# Nanobody changes against a Saccharothrix DivIVA domain-containing protein

The target was a DivIVA domain-containing protein from Saccharothrix.

Target sequence: MSFTSHAGKVRDPTLPHAHRVSALKSCVQLYHPLGFQETLEFLRTTAGRFERDENALLAALEVLEQSRAAWQAAVAEYAERRRAEKRAGSRVPREPNPYRPTRWYG

Starting nanobody, numbered sequentially along the chain: QVQLVESGGGLVQPGRSLRLSCAASGYDISGNVVAWYRQAPGKQRELVASIFSSGYTNYADSVKGRFTISRDNGKNTVYLQMNSLKPEDTAVYYCNVIGTNYWGQGTQVTVSS

All structures and binding outcomes described here were computed, and none was measured.

## Round 1: S50→N + Y56→D

Both changes fell in the nanobody's CDR2. S50 hydrogen-bonded to the backbone of target T46, while Y56 bonded to that of target A47 and lay against A47, N55, A56 and A59. The modelled interaction became much weaker, with no reliable placement of the nanobody. A short, charged aspartate probably could not replace a ring over alanines, though asparagine may also have fitted poorly.

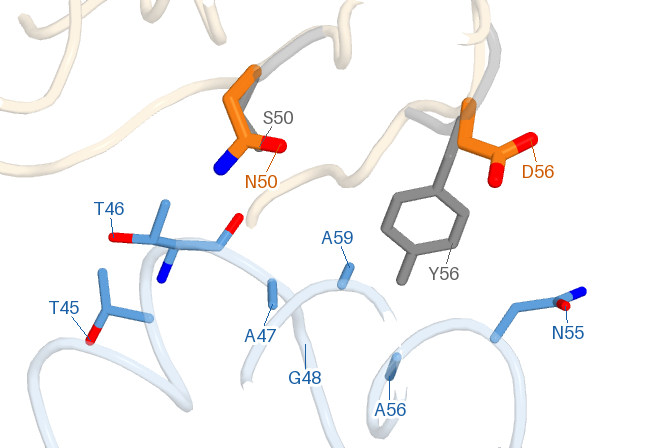
S50→N + Y56→D overlaid on the earlier pose near target T46, A47 and A59, with old side chains gray, new ones orange and target residues blue. Throughout, dashed lines are the polar contacts of just the one model drawn; the text goes by what most predictions agree on, which may be fewer bonds.

## Round 2: Y56→F + G99→E

The starting design remained the current lead. Here Y56 lost only its hydroxyl, and CDR3's G99, which grazed the target's terminal W104, Y105 and G106, acquired an acidic side chain. The modelled interaction weakened sharply, leaving the binding position uncertain. Phenylalanine cannot make tyrosine's side-chain hydrogen bond, but glutamate crowding the target's tail could equally have been responsible.

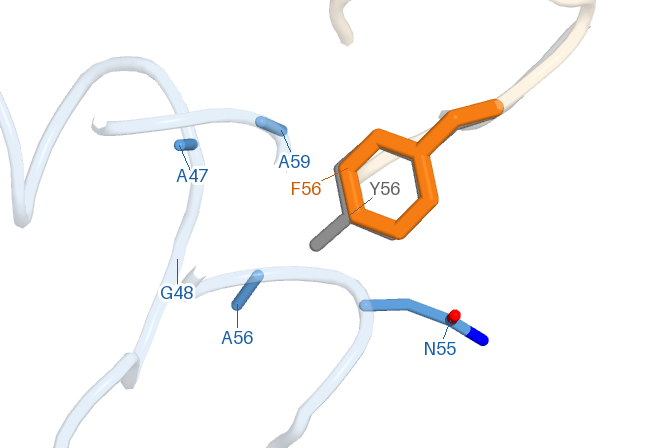
Y56→F beside target A47, N55, A56 and A59.

## Round 3: Y56→N + G99→S

Small polar residues replaced the ring over target A47 and A59 and the glycine near target W104. Again the modelled interaction was far weaker, and no dependable complex emerged. Asparagine can donate a hydrogen bond, but probably lacked tyrosine's reach and flat surface.

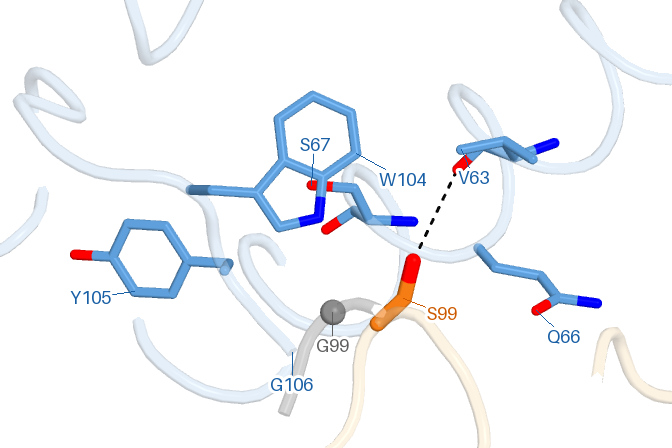
G99→S near target Q66, S67, W104 and Y105.

## Round 4: F52→P + Y56→I

Two CDR2 aromatics changed together: F52, which rested against target T46, A47, A59 and V63, and Y56 beside it. The result was a much weaker modelled interaction without a trustworthy pose. Both replacements were nonpolar, so hydrophobicity alone seemed insufficient. Proline may also have distorted the loop.

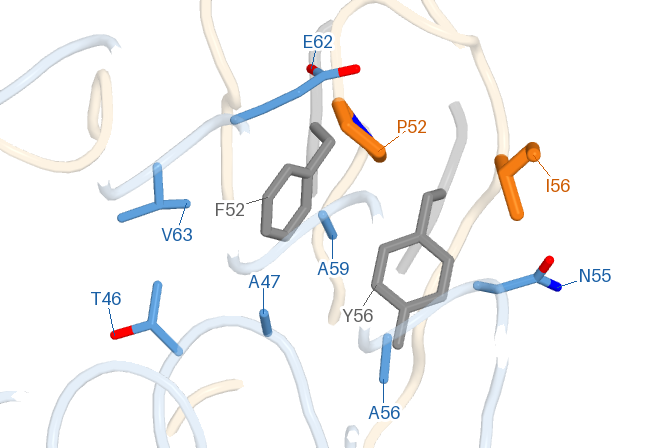
F52→P + Y56→I facing target T46, A47, A59 and V63.

## Round 5: Y56→F + N58→L

Like Y56, the nanobody's N58 addressed the target's main chain, hydrogen-bonding to T45 and T46 while touching A47. With both changed, the modelled interaction fell off steeply and the nanobody could not be placed with confidence. Neither new side chain can hydrogen-bond, which probably left backbone groups at this helix end without partners.

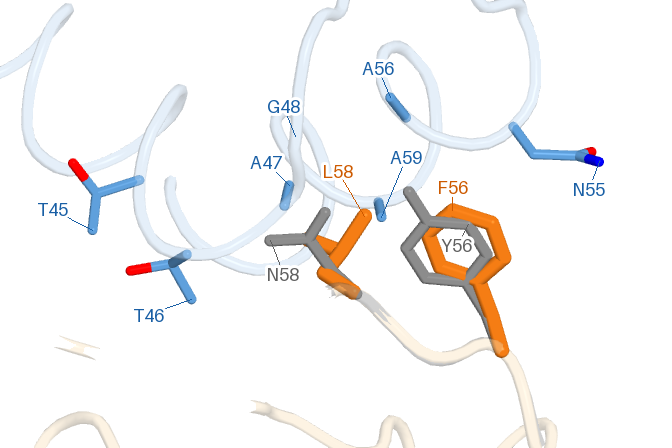
Y56→F + N58→L overlaid on the earlier pose near target T45, T46 and A47.

## Round 6: V33→Y + Y56→L

CDR1's V33, which only brushed target T46 and V63, became a large aromatic, while leucine replaced the ring over target A47. This pair greatly weakened the modelled interaction and gave no clear binding position. Leucine offered neither a ring nor a hydrogen bond, and tyrosine may have been too bulky at 33.

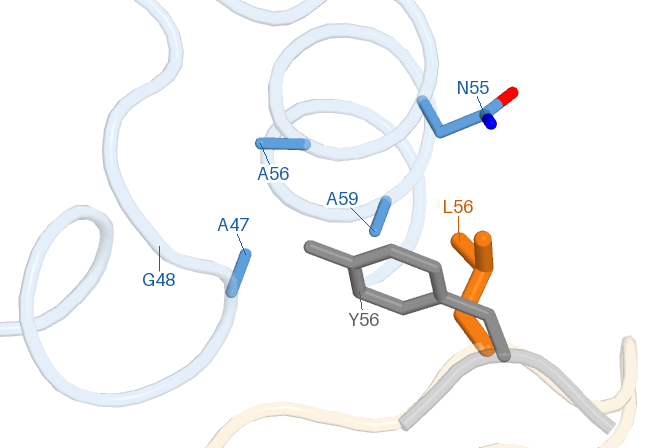
Y56→L overlaid on the earlier pose beside target A47, N55 and A59.

## Round 7: F52→Y + N58→M

F52 gained a hydroxyl over the patch around target A59 and V63, and N58 gave up the amide that bonded to target T45 and T46. The modelled interaction was much weaker, its geometry unresolved. Losing the amide's bonds was a plausible cause, as was burying a hydroxyl against nonpolar groups.

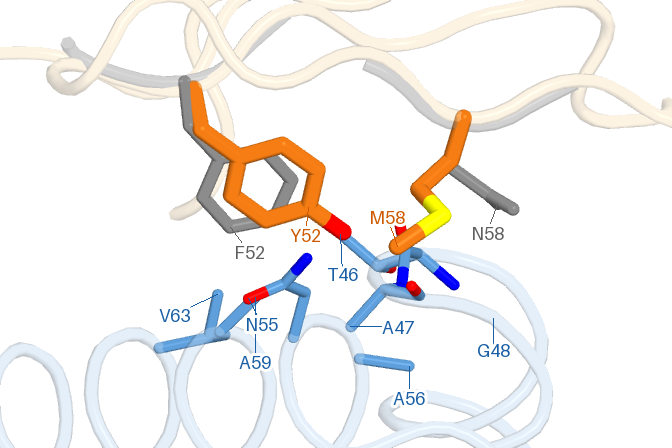
F52→Y + N58→M overlaid on the earlier pose near target T46, A47 and V63.

## Round 8: F52→L + Y56→E

The rings covering the target from T46 and A47 across to A59 and V63 became leucine and glutamate. A large drop in the modelled interaction followed, with no credible pose. Leucine probably covered less surface, and a carboxylate would be costly to bury over alanines.

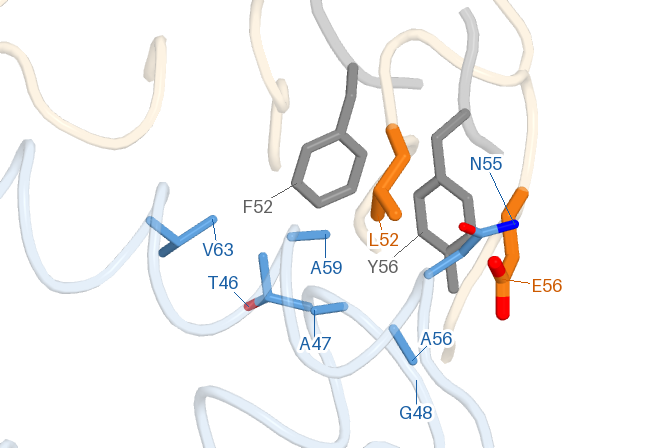
F52→L + Y56→E near target A47, A56, A59 and V63.

## Round 9: Y56→A + G99→Q

Y56, the partner of target A47, N55, A56 and A59, was cut to a methyl group, while G99 grew beside the target's tail. The modelled interaction weakened drastically, and placement was unreliable. Alanine would leave the tyrosine's patch bare, although glutamine's share could not be separated out.

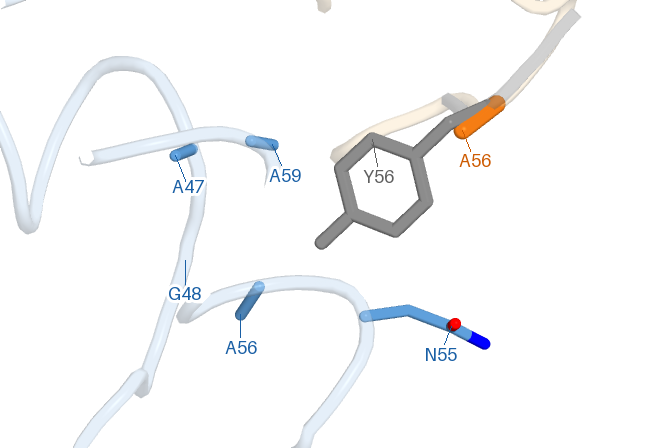
Y56→A overlaid on the earlier pose beside target A47, N55, A56 and A59.

## Round 10: N58→W + G99→Y

Large aromatics replaced N58, which bonded to target T45 and T46, and G99, near target W104. The modelled interaction came out far weaker, without a settled arrangement. Y56 was intact, so keeping it was not enough. Crowding at either site, or loss of the N58 bonds, could explain the result.

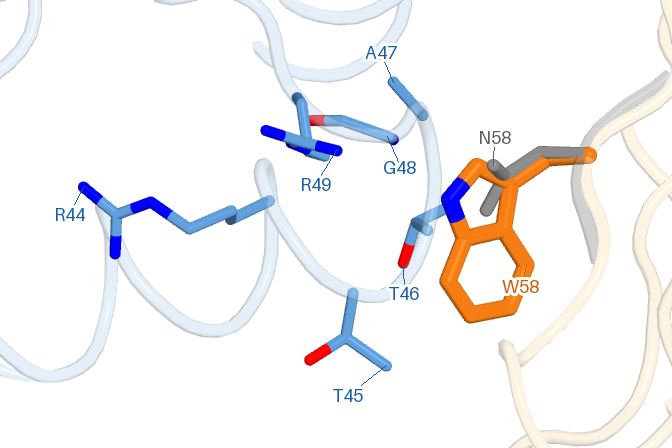
N58→W overlaid on the earlier pose near target T45, T46, A47 and G48.

## Round 11: Y56→H + N58→Q

Y56 and N58, which bonded to the target's T45–A47 backbone, became a smaller polar ring and a longer amide. The modelled interaction got weaker, although a defined complex survived.

H56 kept the bond to target A47 and touched N55, A56 and A59, but no longer packed against A47. Q58 touched target T46, A47 and G48 without the old hydrogen bonds. Elsewhere, nanobody V33 reached target E62 and V63, and framework L47 met target T46, which nanobody I98 left. Histidine apparently mimicked tyrosine in part, while glutamine seemed too long to position its amide.

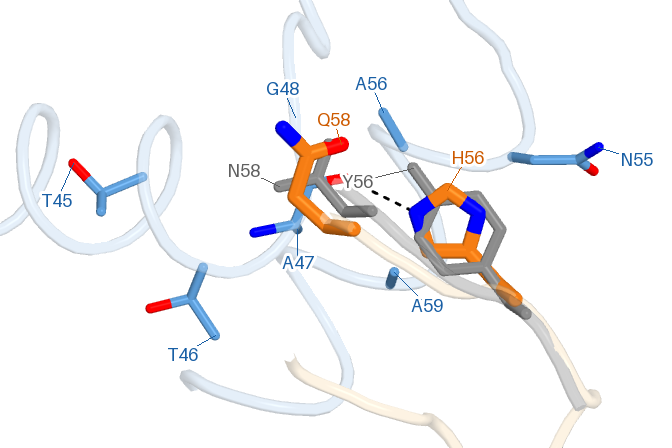
Y56→H + N58→Q around target T46, A47, G48 and A59.

## Round 12: F52→W + G99→S

The ring against target T46, A47, A59 and V63 was enlarged, and the glycine by the target's tail became serine. The modelled interaction was greatly weakened, with no convincing pose. Tryptophan may have overfilled the site, but G99→S was never tested alone.

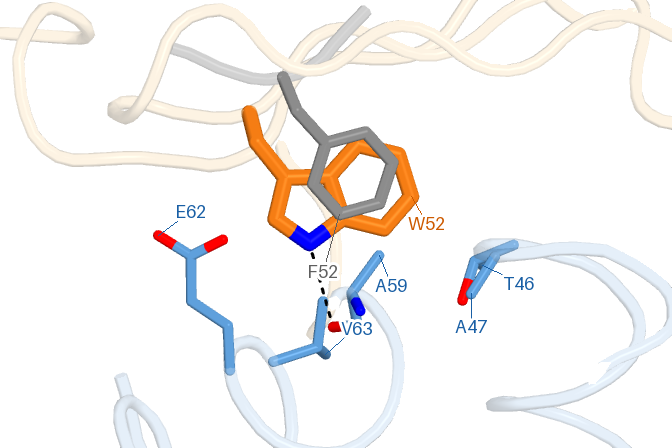
F52→W facing target T46, A47, A59, E62 and V63.

## Round 13: N32→L + V33→I

In CDR1 of the starting design, N32 had no persistent target contact and V33 only skimmed target T46 and V63. The modelled interaction became much stronger, and this variant became the current lead.

L32 lay against target Q66. I33 contacted target E62, V63 and Q66, with its backbone hydrogen-bonding to Q66. Nanobody F52 also reached target E62, and the I98 backbone bonded to target Q66. Modest nonpolar additions probably filled space along this helix, where glutamate and glutamine offer aliphatic stems for packing. Neither change could be credited alone.

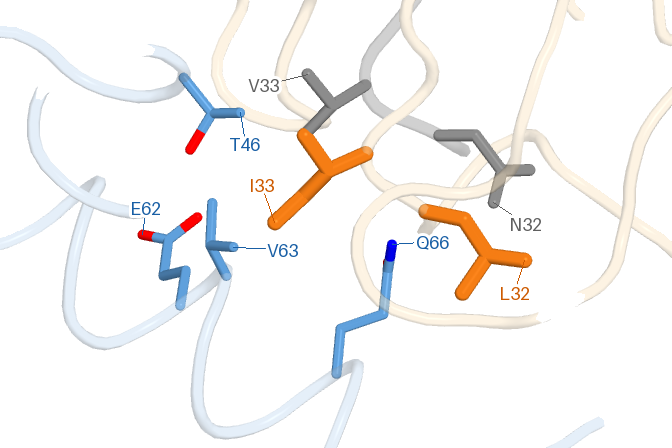
N32→L + V33→I beside target E62, V63 and Q66.

## Round 14: N58→D + T100→L

In the new lead, N58 still bonded to the backbone of target T45 and T46, and CDR3's T100 touched target A70. Changing them made the modelled interaction far weaker and the pose indeterminate. Aspartate has asparagine's shape but cannot donate hydrogen bonds to backbone carbonyls, a likely liability. Leucine might also have crowded target A70.

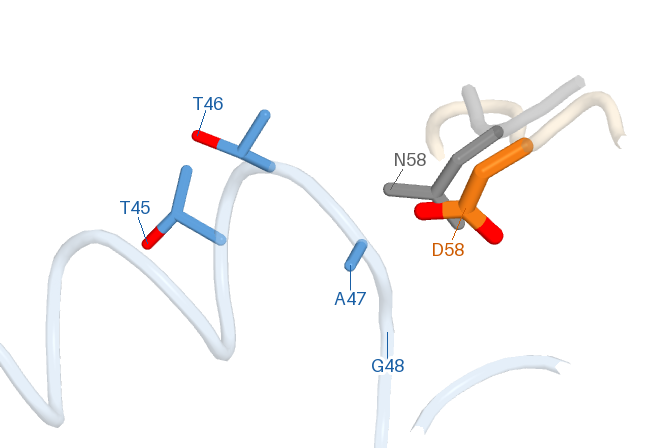
N58→D next to target T45, T46, A47 and G48.

## Round 15: L32→H + Y102→W

L32 rested on target Q66, and CDR3's Y102 touched target G106. The modelled interaction weakened. Neither new ring held a lasting contact, and nanobody I33 lost target E62 and Q66, including its backbone bond. This suggested that leucine helped seat its neighbour, though tryptophan could have contributed to the loss.

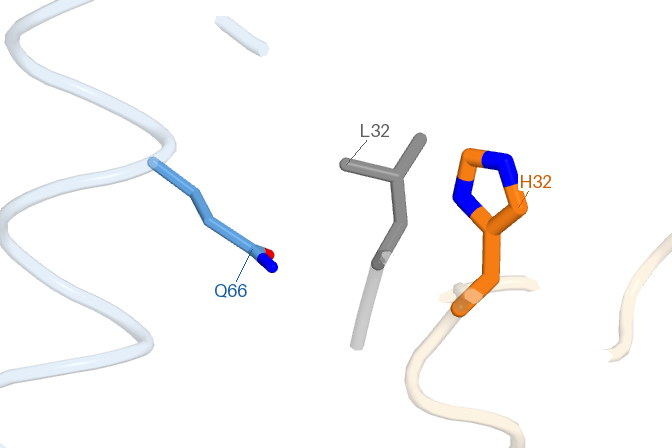
L32→H beside target Q66.

## Round 16: F52→L + I98→S

F52 covered target A47, A59, E62 and V63. CDR3's I98 contacted target F42, T46 and V63, and its backbone bonded to Q66. The modelled interaction suffered a large loss, with no reliable placement. Shrinking both side chains probably hollowed out the nonpolar centre around target V63.

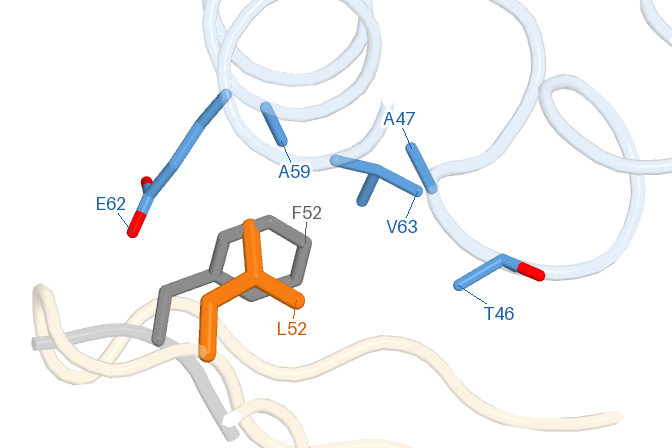
F52→L facing target A47, A59, E62 and V63.

## Round 17: D28→S + N101→P

CDR1's D28 had no regular target partner. CDR3's N101 touched target W104 and Y105, hydrogen-bonding to the W104 backbone and pairing main chain to main chain with Y105. The modelled interaction got stronger, and both changes were carried into the current lead.

S28 remained out of contact. P101 gave up the hydrogen bonds but stayed against target W104, while the nanobody's framework W103 now bonded to that residue's backbone and touched target Y105. Proline may have stiffened CDR3 favorably, or removing the charge at 28 may have helped indirectly.

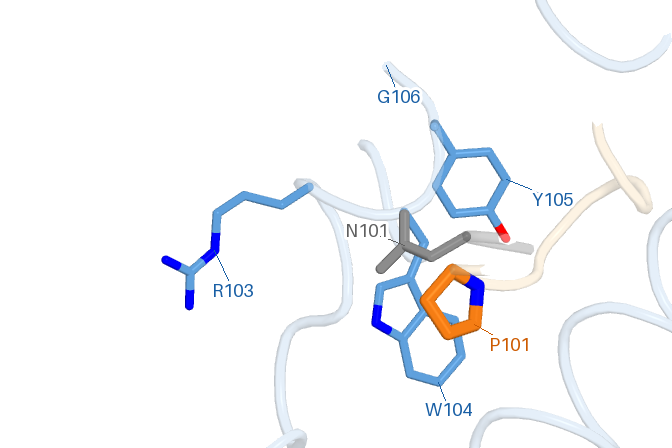
N101→P near target W104, Y105 and G106.

## Round 18: I33→P + P101→N

I33 contacted target E62, V63 and Q66 and made a backbone bond to Q66, while P101, against target W104, reverted to asparagine. The modelled interaction was essentially unchanged, so the current lead stood.

P33 kept the packing but, lacking a backbone NH, lost the bond. N101 regained its bonds to the target's tail. Nanobody Y56, V97 and Y102 gained contacts with target A56, Q66 and G106 respectively, whereas F52 and N58 stopped packing against target T46 and I98 lost its bond to target Q66. Gains and losses may have cancelled, and proline at 101 did not appear essential.

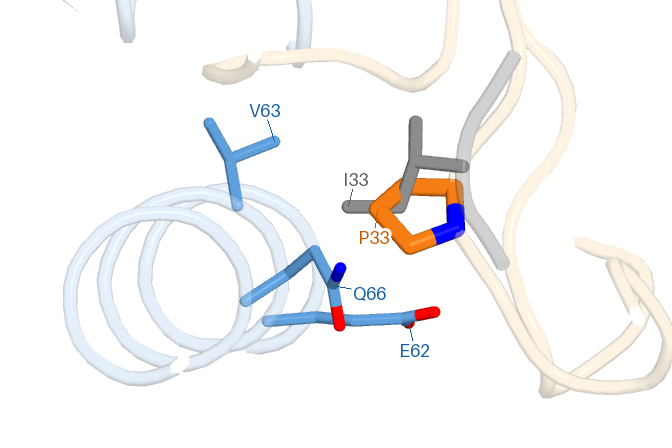
I33→P against target E62, V63 and Q66.

## Round 19: S53→H + G99→T

CDR2's S53 hydrogen-bonded to target E62 through both backbone and side chain, while G99 lightly touched target S67, A70, W104 and Y105. A weaker modelled interaction resulted, and the current lead was kept.

H53 retained only the backbone bond. T99 met target F42 and W104 and bonded to the Y105 backbone, and nanobody Y56 reached target A56. However, T100 left target A70, P101 left target W104, and W103 lost its bond to that tryptophan. Threonine probably gained contacts by displacing its neighbours, while histidine sacrificed a hydroxyl suited to the carboxylate.

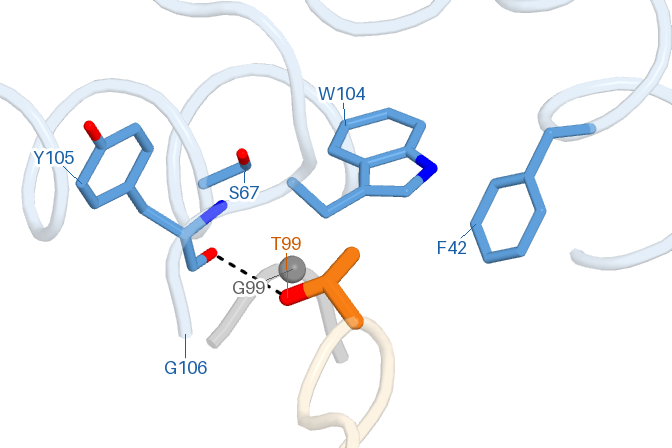
G99→T among target F42, S67, W104 and Y105.

## What this target wants from a binder

The best design came from round 17 and carried D28→S + N32→L + V33→I + N101→P. Its modelled interaction was much stronger than the starting design's, and its interface was confidently predicted.

Final sequence: QVQLVESGGGLVQPGRSLRLSCAASGYSISGLIVAWYRQAPGKQRELVASIFSSGYTNYADSVKGRFTISRDNGKNTVYLQMNSLKPEDTAVYYCNVIGTPYWGQGTQVTVSS

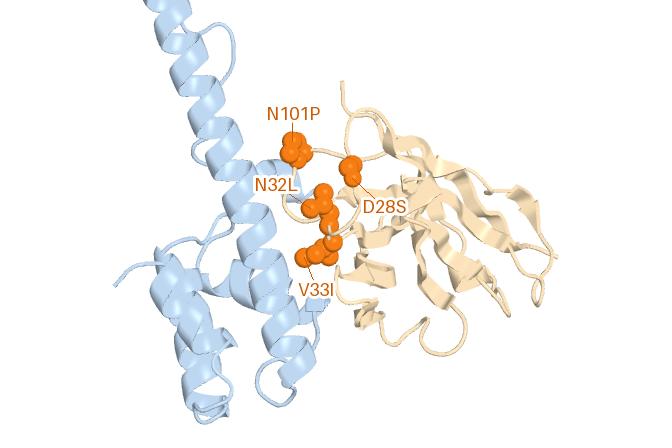
The final complex, with the target pale blue, the nanobody pale orange and side chains that differ from the start as orange spheres.

The predictions favored keeping CDR2 intact. That meant S50 and N58 as short hydrogen-bonding partners for the target's T45–T46 backbone, Y56 as a polar-tipped ring over target A47, N55 and A59, and S53 as a small donor to target E62. Nanobody F52 and I98 supplied the nonpolar centre around target T46 and V63, flanked by L47 against target T45 and T46.

The largest predicted gain came with medium-sized aliphatic residues at nanobody positions 32 and 33, facing target E62, V63 and Q66. At the other edge, the predictions favored glycine at 99, with T100 against target A70 and framework W103 against the target's tail. Position 101 accommodated proline or asparagine.

Variants that resized F52, replaced Y56 or N58, or added a side chain at 99 all had weaker predicted binding, including those that put acidic groups at 56 or 58. Because changes always came in pairs, these are patterns to avoid rather than proof against any single substitution.